Biochemist: What surface of the target does this nanobody cover?

Structural biologist: A mostly helical patch, part hydrophobic and part charged, on a nucleotide-binding universal stress protein of the UspA family from Actinophytocola. Structures and outcomes here are computed, so every effect on binding is a prediction with no measurement behind it.

Biochemist: The target sequence, possibly a single domain, is: MRDYEVGKDGLAVIVVGVDGTPRALHAAAWASGLARRERARLVFVYVEPITSPAYWSPFGMATAAEAANELVAELRRTVADYLGSMGVQWELVHHRGDPAHGLEKVAEELHADCIVVGRGGGGVAKFLINDARRPVVVVP

The starting nanobody is: QVQLVESGGGLVRTGGSLRLSCAASGSITRRFQRKWYRQAPGLQREWIATIFKQLPNQYASSVEGRFTGSRENEETVYLYLNNLEPEDTAVYYCEVYSVREERAYWGQGTQVTVSS

This is the structural model for those sequences.
């Protein structure tokens, strides 16, 4: 298992949290520029929040899951269009669970050099700053 | 019913400017981007711009620096055409892709004619 190391040249893996909101997309654009300059691999992570009230009923679960799949497909196409001209290696990961915990878990599994998130409600950035073992960049 | 309507085309002199608009109606699920294309007589449709919701817009090299896109809201985007030249004469089309239906929707187009 590899932790990030202070003083190493460049970044190899950058994880970006996305949820389809304007602030998350702004953070994604910022991270895309960084990844291009660093020649890093960019990994977008969408955590489907199965802790929401929609998942409390069978009808709500089915509807929420279908909406999440559609959002992921829309994000994947948007990112492909945007990054297609930049030469950045990227992928999009769909994880399910608590957004803050899920994002940290994926970053740990990928040995990410940093995590990039937008400034938003819900405390995801605050949780990551308090708990993360790697640099966290919060984009306003 | 899903529809895209382009408007704002017309006849303009070389060096002039126009603002095109693309309004989407109906239940279109593509919320993050809108594309502009153009087609001159006898030529294939040419991509010229992609207007993103919260990402920097992208432009074909042939129009970069002269054309600027913007988004007014979820339904309507604009394309500002500046310093127009006769070779910009074409029918301009707006496109949105529906991920759910796995197909593109196009408008009927708006004619831009640039005179000498």
């Amino acid at each position: 298992m590899r932790d990030y190391e202070v003083g190493k040249d460049g970044l190899a893996v950058i994880v970006v949290g996305v949820d389809g909101t304007p602030r998350a997309l702004h953070a994604a654009a910022w991270a895309s520029g960084l990844a291009r300059r660093e020649r890093a691999r960019l990994v977008f992570v969408y955590v489907e929040p199965i802790t929401s009230p929609a998942y409390w009923s069978p009808f709500g679960m089915a509807t929420a899951a279908e909406a999440a799949n559609e959002l992921v497909a829309e994000l994947r196409r948007t990112v492909a269009d945007y990054l297609g001209s930049m030469g950045v290696q990227w992928e999009l990961v769909h994880h399910r669970g608590d957004p803050a915990h899920g994002l940290e878990k994926v970053a740990e599994e990928l040995h990410a050099d940093c995590i990039v998130v937008g400034r938003g409600g819900g405390g995801v950035a605050k949780f990551l700053i308090n708990d993360a073992r790697r640099p966290v960049v919060v984009v306003p | 019913q899903v529809q895209l309507v382009e408007s704002g085309g017309g006849l303009v002199r070389t060096g002039g400017s126009l603002r095109l608009s693309c309004a989407a109606s109906g239940s279109i699920t593509r919320r993050f981007q809108r594309k502009w294309y153009r087609q001159a007589p006898g030529l294939q449709r040419e991509w010229i711009a992609t207007i993103f919701k919260q990402l920097p817009n992208q432009y074909a090299s042939s129009v970069e620096g002269r054309f600027t896109g913007s988004r007014e809201n979820e339904e309507t985007v604009y394309l500002y055409l500046n310093n127009l030249e006769p070779e910009d004469t074409a029918v301009y089309y707006c496109e949105v892709y529906s991920v759910r239906e796995e197909r593109a929707y196009w408008g009927q187009g708006t004619q831009v004619t640039v005179s000498s």

How do they meet?

Structural biologist: I number each chain sequentially, without an antibody scheme. The target offers one helical stretch from Pro22 to Ala29 and another from Glu70 to Tyr82. The binder's CDR1 reaches Glu74, Thr78 and Asp81, CDR2 gathers around Tyr82, and CDR3 lies along Glu70 to Arg77.

Biochemist: What happens with the binder's Leu55 to Val in CDR2, together with Tyr97 to Gly in CDR3?

Structural biologist: The variant scores far below the starting design. Leu55 originally rests against the target's Ala29 and Tyr82, and Tyr97 against Arg77. Valine has less reach and glycine has no side chain, so both contacts may suffer. The variant has no reliable pose, however, and I cannot divide the blame.

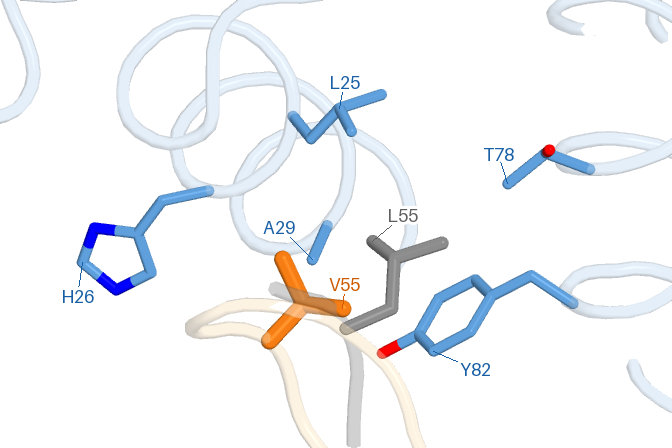
Leu55 to Val near the target's Ala29 and Tyr82, with the old side chain gray, the new one orange and target residues blue. Each close-up shows one of several predicted models, with close polar atoms joined by dashes; a bond that most other predictions lack is treated as absent in the text.

Biochemist: And Phe52 to Lys, in CDR2?

Structural biologist: The predicted effect is strongly negative. The phenylalanine ring lies across the target's Thr78, Asp81 and Tyr82, whereas the lysine variant cannot be placed with confidence. A positive charge near Asp81 sounds attractive, but apparently cannot substitute for a broad nonpolar face.

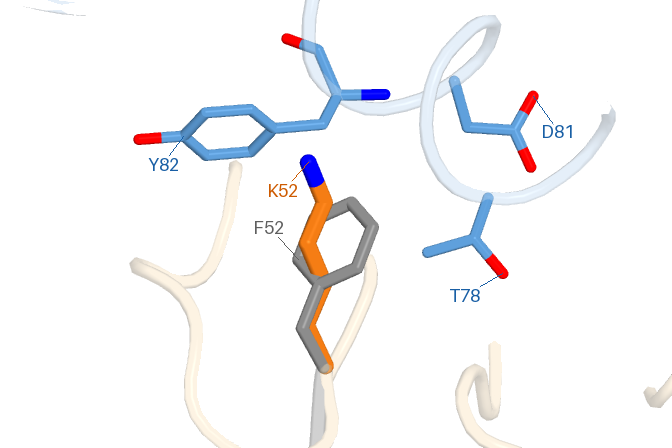
Phe52 to Lys, overlaid on the earlier pose, with the target's Thr78, Asp81 and Tyr82.

Biochemist: What about Pro56 to Phe with Gln58 to Leu, both in CDR2?

Structural biologist: The pair is predicted to destabilize the complex severely. Both original residues touch the target's Tyr82, and Gln58 hydrogen-bonds to its backbone. Leucine's side chain cannot make that bond, and phenylalanine trades proline's rigidity for bulk. Either could matter, and no dependable pose emerges.

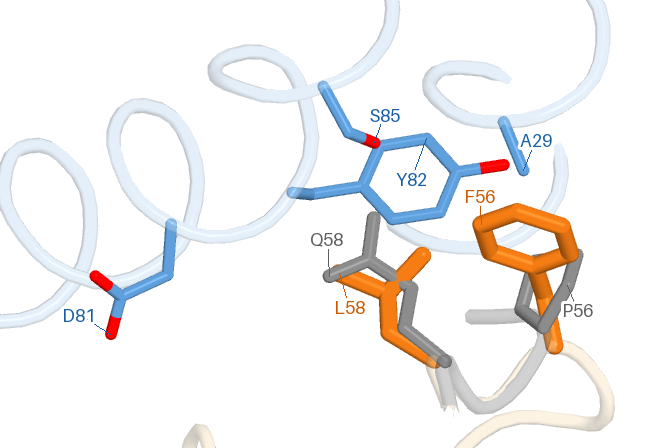
Pro56 to Phe and Gln58 to Leu, overlaid on the earlier pose, near the target's Ala29, Asp81, Tyr82 and Ser85.

Biochemist: How does Phe52 to Met fare?

Structural biologist: It scores far below the starting design, again without a trustworthy pose. Methionine is hydrophobic but flexible, so I infer that the target's Thr78, Asp81 and Tyr82 favor phenylalanine's flat shape as well as its nonpolar character.

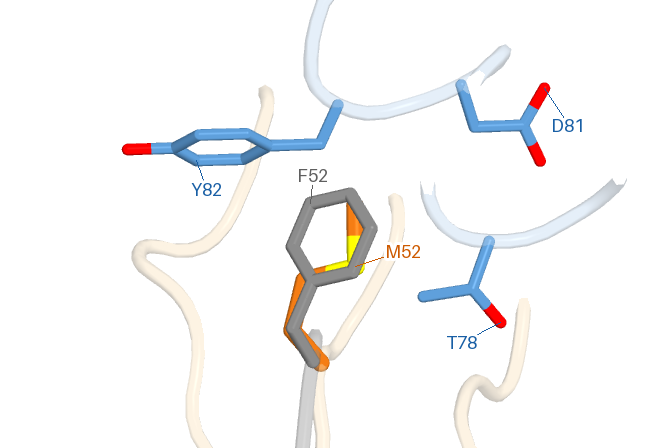
Phe52 to Met beside the target's Thr78, Asp81 and Tyr82.

Biochemist: And Gln58 to Lys?

Structural biologist: The score is about unchanged. Like glutamine, lysine lies against the target's Tyr82 and hydrogen-bonds to its backbone. Both are long and end in a donor, which may explain the tie. The starting design remains the running best.

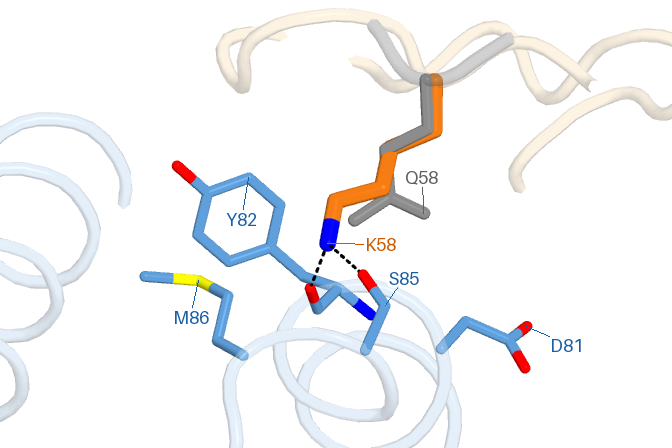
Gln58 to Lys near the target's Asp81, Tyr82 and Ser85.

Biochemist: Take Phe52 to Trp together with Val99 to Arg in CDR3.

Structural biologist: The predicted effect is large and negative, and the pose becomes uncertain. Tryptophan may be too big for Phe52's place against the target's Thr78, Asp81 and Tyr82. Arginine puts a long, charged chain where compact Val99 meets the target's Ala73 and Glu74. I cannot separate the two effects.

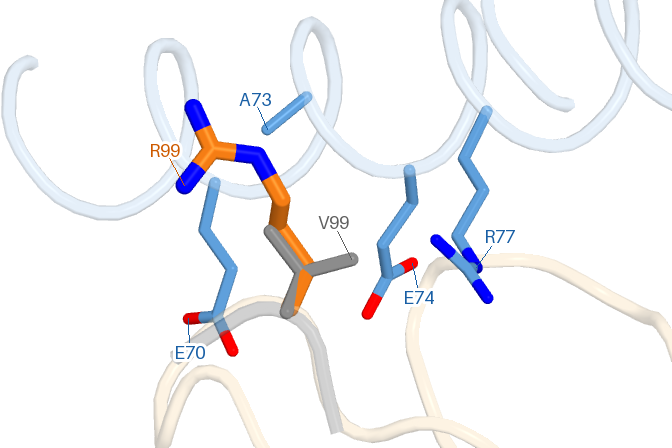
Val99 to Arg, overlaid on the earlier pose, with the target's Glu70, Ala73, Glu74 and Arg77.

Biochemist: What does Thr29 to Ser do in CDR1?

Structural biologist: It scores above the starting design and becomes the running best. Thr29 only grazes the target's Glu74, and serine has no persistent contact. The gains lie nearby: the binder's Arg31 adds a salt bridge to Glu70, while its Phe32 gains a backbone hydrogen bond to Glu74 and contact with Leu75. Removing a methyl group perhaps lets the loop settle differently.

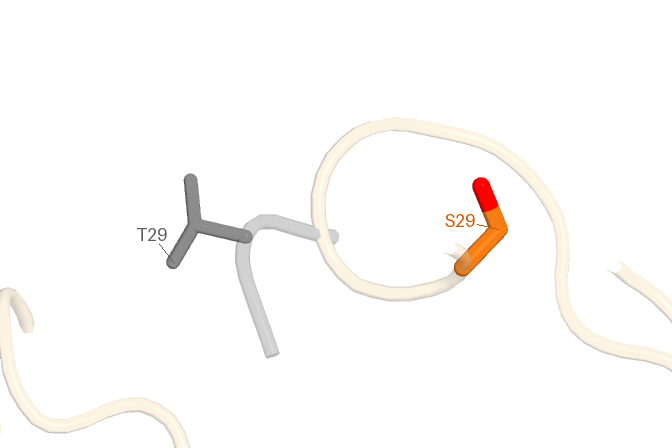
Thr29 to Ser, with the old binder overlaid on the new pose and no target residue near enough to draw.

Biochemist: With Ser29 in place, what about Tyr97 to Arg?

Structural biologist: That is predicted to destabilize the complex. Arginine still lies against the target's Arg77, but brings two positive charges together. Repulsion may add to the cost of losing the aromatic ring, a good stacking partner for arginine.

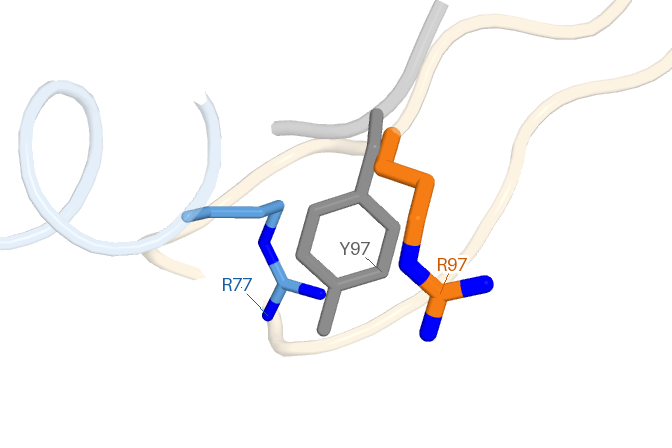
Tyr97 to Arg beside the target's Arg77.

Biochemist: And Phe32 to Leu, in CDR1?

Structural biologist: It scores level with the running best and is not kept. Leucine retains the backbone hydrogen bond to the target's Glu74 and the packing against Glu74 and Thr78, but gives up Gly20, Leu25, Leu71 and Leu75. Those extra contacts of the ring seem to add little here.

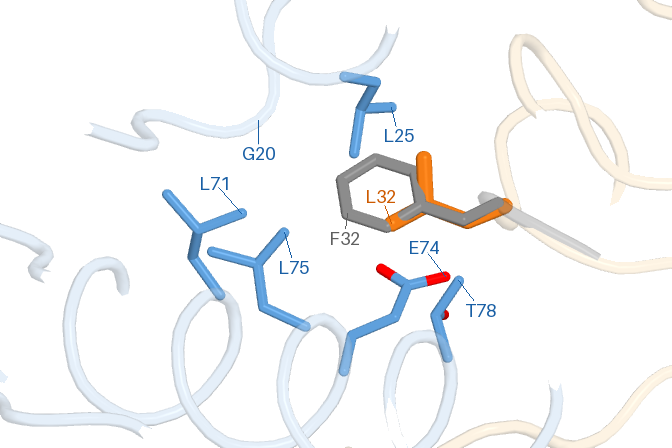
Phe32 to Leu among the target's Gly20, Leu25, Leu71, Glu74, Leu75 and Thr78.

Biochemist: How does Gln58 to Lys do alongside Ser29?

Structural biologist: The predicted effect is neutral. Lysine preserves both interactions with the target's Tyr82 and adds a hydrogen bond to Ser85. That bond may merely replace one to water. Gln58 stays.

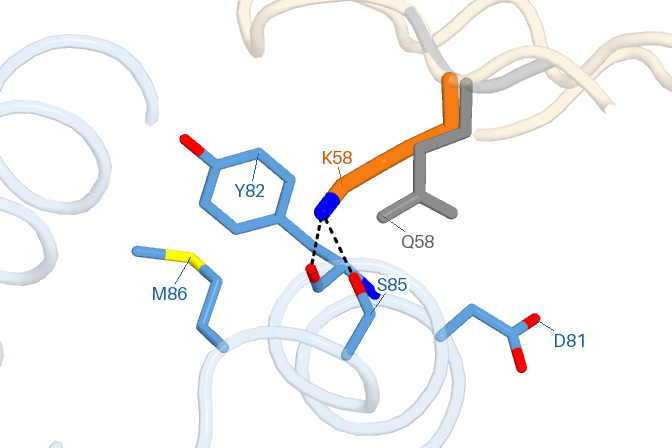
Gln58 to Lys with the target's Asp81, Tyr82 and Ser85.

Biochemist: What about Tyr97 to Met?

Structural biologist: The variant scores below the running best. Methionine still touches the target's Arg77, but the binder's Val99 loses contact with Glu74. With no added charge to blame, the missing ring is the likelier cause, and it may also help position CDR3.

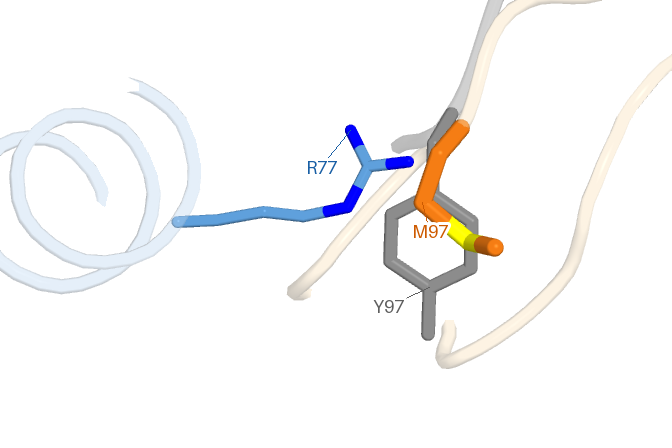
Tyr97 to Met beside the target's Arg77.

Biochemist: And Phe32 to Leu combined with Tyr97 to Asp?

Structural biologist: Together they are predicted to destabilize the complex greatly. Leu32 keeps its hold on the target's Glu74, Leu75 and Thr78, Asp97 forms a salt bridge with Arg77, and the binder's Gln58 gains a hydrogen bond to Ser85. Yet Val99 again loses Glu74. Since Leu32 alone is neutral in this background, Asp97 is the likely culprit: a complementary charge apparently cannot replace the ring.

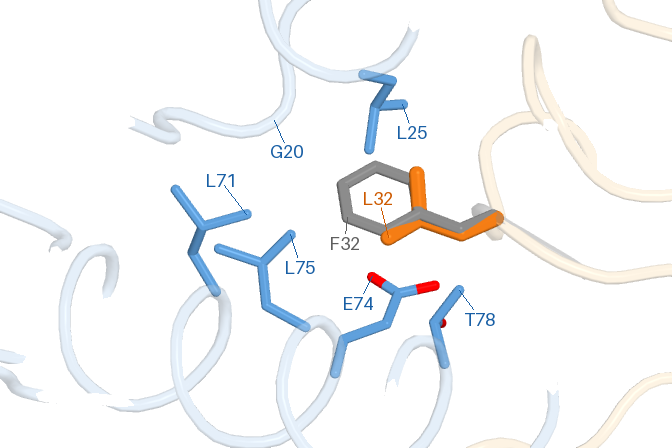
Phe32 to Leu near the target's Glu74, Leu75 and Thr78.

Biochemist: What comes of Gln33 to Ser in CDR1 with Gln54 to Gly in CDR2?

Structural biologist: The predicted effect is positive, and the running best now carries both, along with Ser29. Serine gives up Gln33's packing against the target's Thr78 and Asp81 and its hydrogen bond to Asp81. Gly54 exchanges packing against Pro22 and Leu25 for a backbone-to-backbone hydrogen bond with His26. The binder's Lys53 now reaches Pro22, and its Pro56 reaches Ala29. Smaller residues may let CDR2 sit closer, though neither replacement can be credited alone.

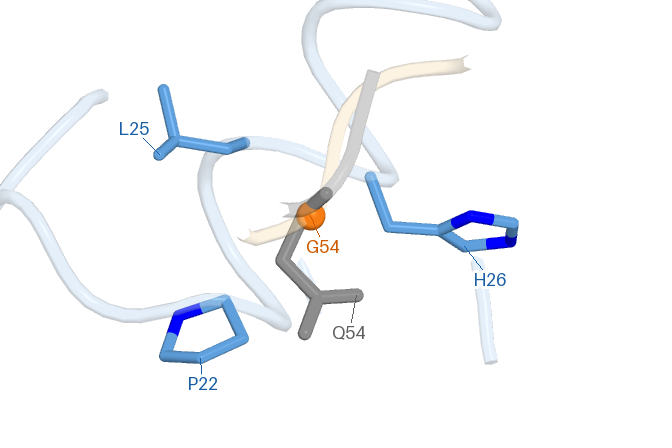
Gln54 to Gly with the target's Pro22, Leu25 and His26.

Biochemist: What does Gln58 to Lys do in this background?

Structural biologist: It leaves the score essentially where it is. Lysine stays against the target's Tyr82 and hydrogen-bonds to the backbone of Asp81 as well as Tyr82. The extra bond brings no predicted advantage, so glutamine remains.

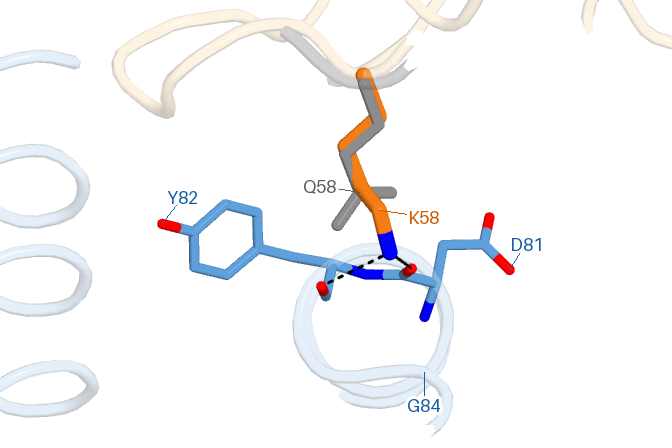
Gln58 to Lys near the target's Asp81, Tyr82 and Gly84.

Biochemist: And Tyr97 to Met in the same background?

Structural biologist: The predicted effect is negative once more. Contact with the target's Arg77 survives, while the binder's Val99 slips off Glu74. The repetition supports the idea that tyrosine does more than simply touch Arg77.

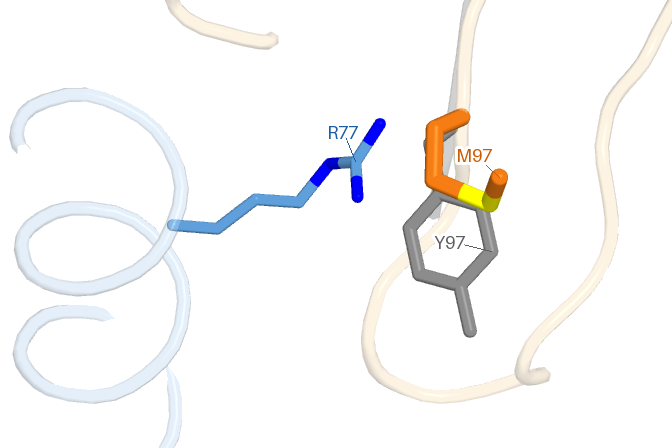
Tyr97 to Met next to the target's Arg77.

Biochemist: What about Lys53 to Ala, in CDR2?

Structural biologist: It ties with the running best and is not carried forward. Lysine rests against the target's Pro22, while alanine only brushes Pro22 and Leu25. CDR1 contacts shift too: Ser29 gains a hydrogen bond to Glu74, Arg31 touches Leu71 and Phe32 touches Leu25, but Arg31 loses its salt bridge to Glu70 and Phe32 its backbone bond to Glu74. These changes may offset one another.

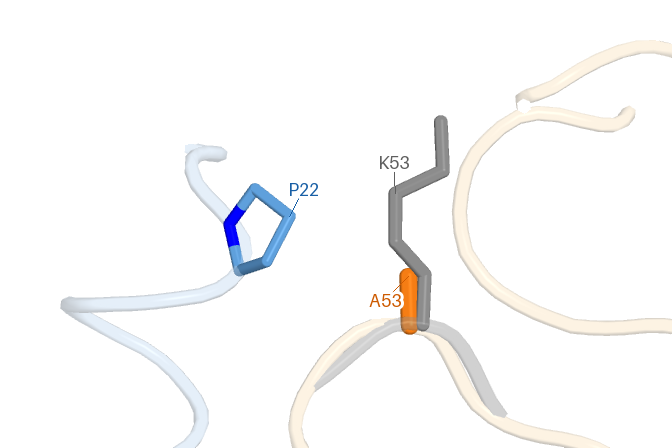
Lys53 to Ala beside the target's Pro22.

Biochemist: And Phe32 to Leu, with Ser29, Ser33 and Gly54 present?

Structural biologist: Here it is predicted to stabilize the complex, and it joins the running best. Leucine loses the target's Leu71 but keeps Gly20, Glu74, Leu75, Thr78 and the backbone hydrogen bond. Earlier, when it was neutral, it kept fewer of these, so its fit may depend on the surrounding loops. The contacts alone do not explain why it beats phenylalanine.

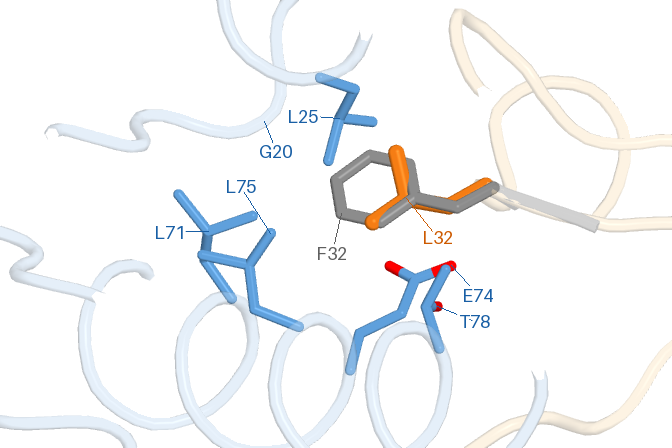
Phe32 to Leu among the target's Gly20, Leu25, Leu71, Glu74, Leu75 and Thr78.

Biochemist: Which design is best overall?

Structural biologist: The one combining Thr29 to Ser, Phe32 to Leu, Gln33 to Ser and Gln54 to Gly. It scores far above the starting design, with a confidently predicted interface.

Its sequence is: QVQLVESGGGLVRTGGSLRLSCAASGSISRRLSRKWYRQAPGLQREWIATIFKGLPNQYASSVEGRFTGSRENEETVYLYLNNLEPEDTAVYYCEVYSVREERAYWGQGTQVTVSS

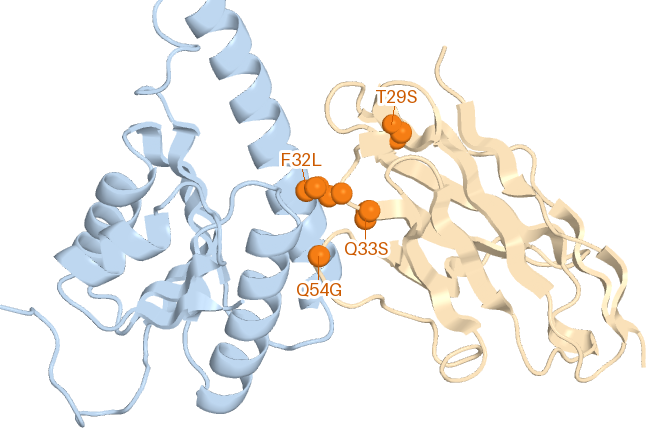
The whole final complex, with the target pale blue, the binder pale orange and the side chains that differ from the start as orange spheres.

Biochemist: So what does this target want from a binder?

Structural biologist: The predictions favor Phe52 against the target's Thr78, Asp81 and Tyr82, and Tyr97 against Arg77. Around Tyr82 they retain Leu55 and Pro56, although neither is varied alone, and accept a long hydrogen-bond donor at binder position 58, either glutamine or lysine. At binder position 32 they favor a hydrophobic side chain, with leucine ahead once the small Ser33 and Gly54 are present, and at 29 they prefer serine to threonine.

In the final model, the binder's Arg31 pairs with Glu70 and Glu74 and its Lys35 with Asp81, despite the nearby Arg77, while Val99 and Arg100 cover Ala73, Glu74 and Glu70. The predictions argue against trading either aromatic ring, at 52 or 97, for a flexible or charged side chain, even one that gains a salt bridge.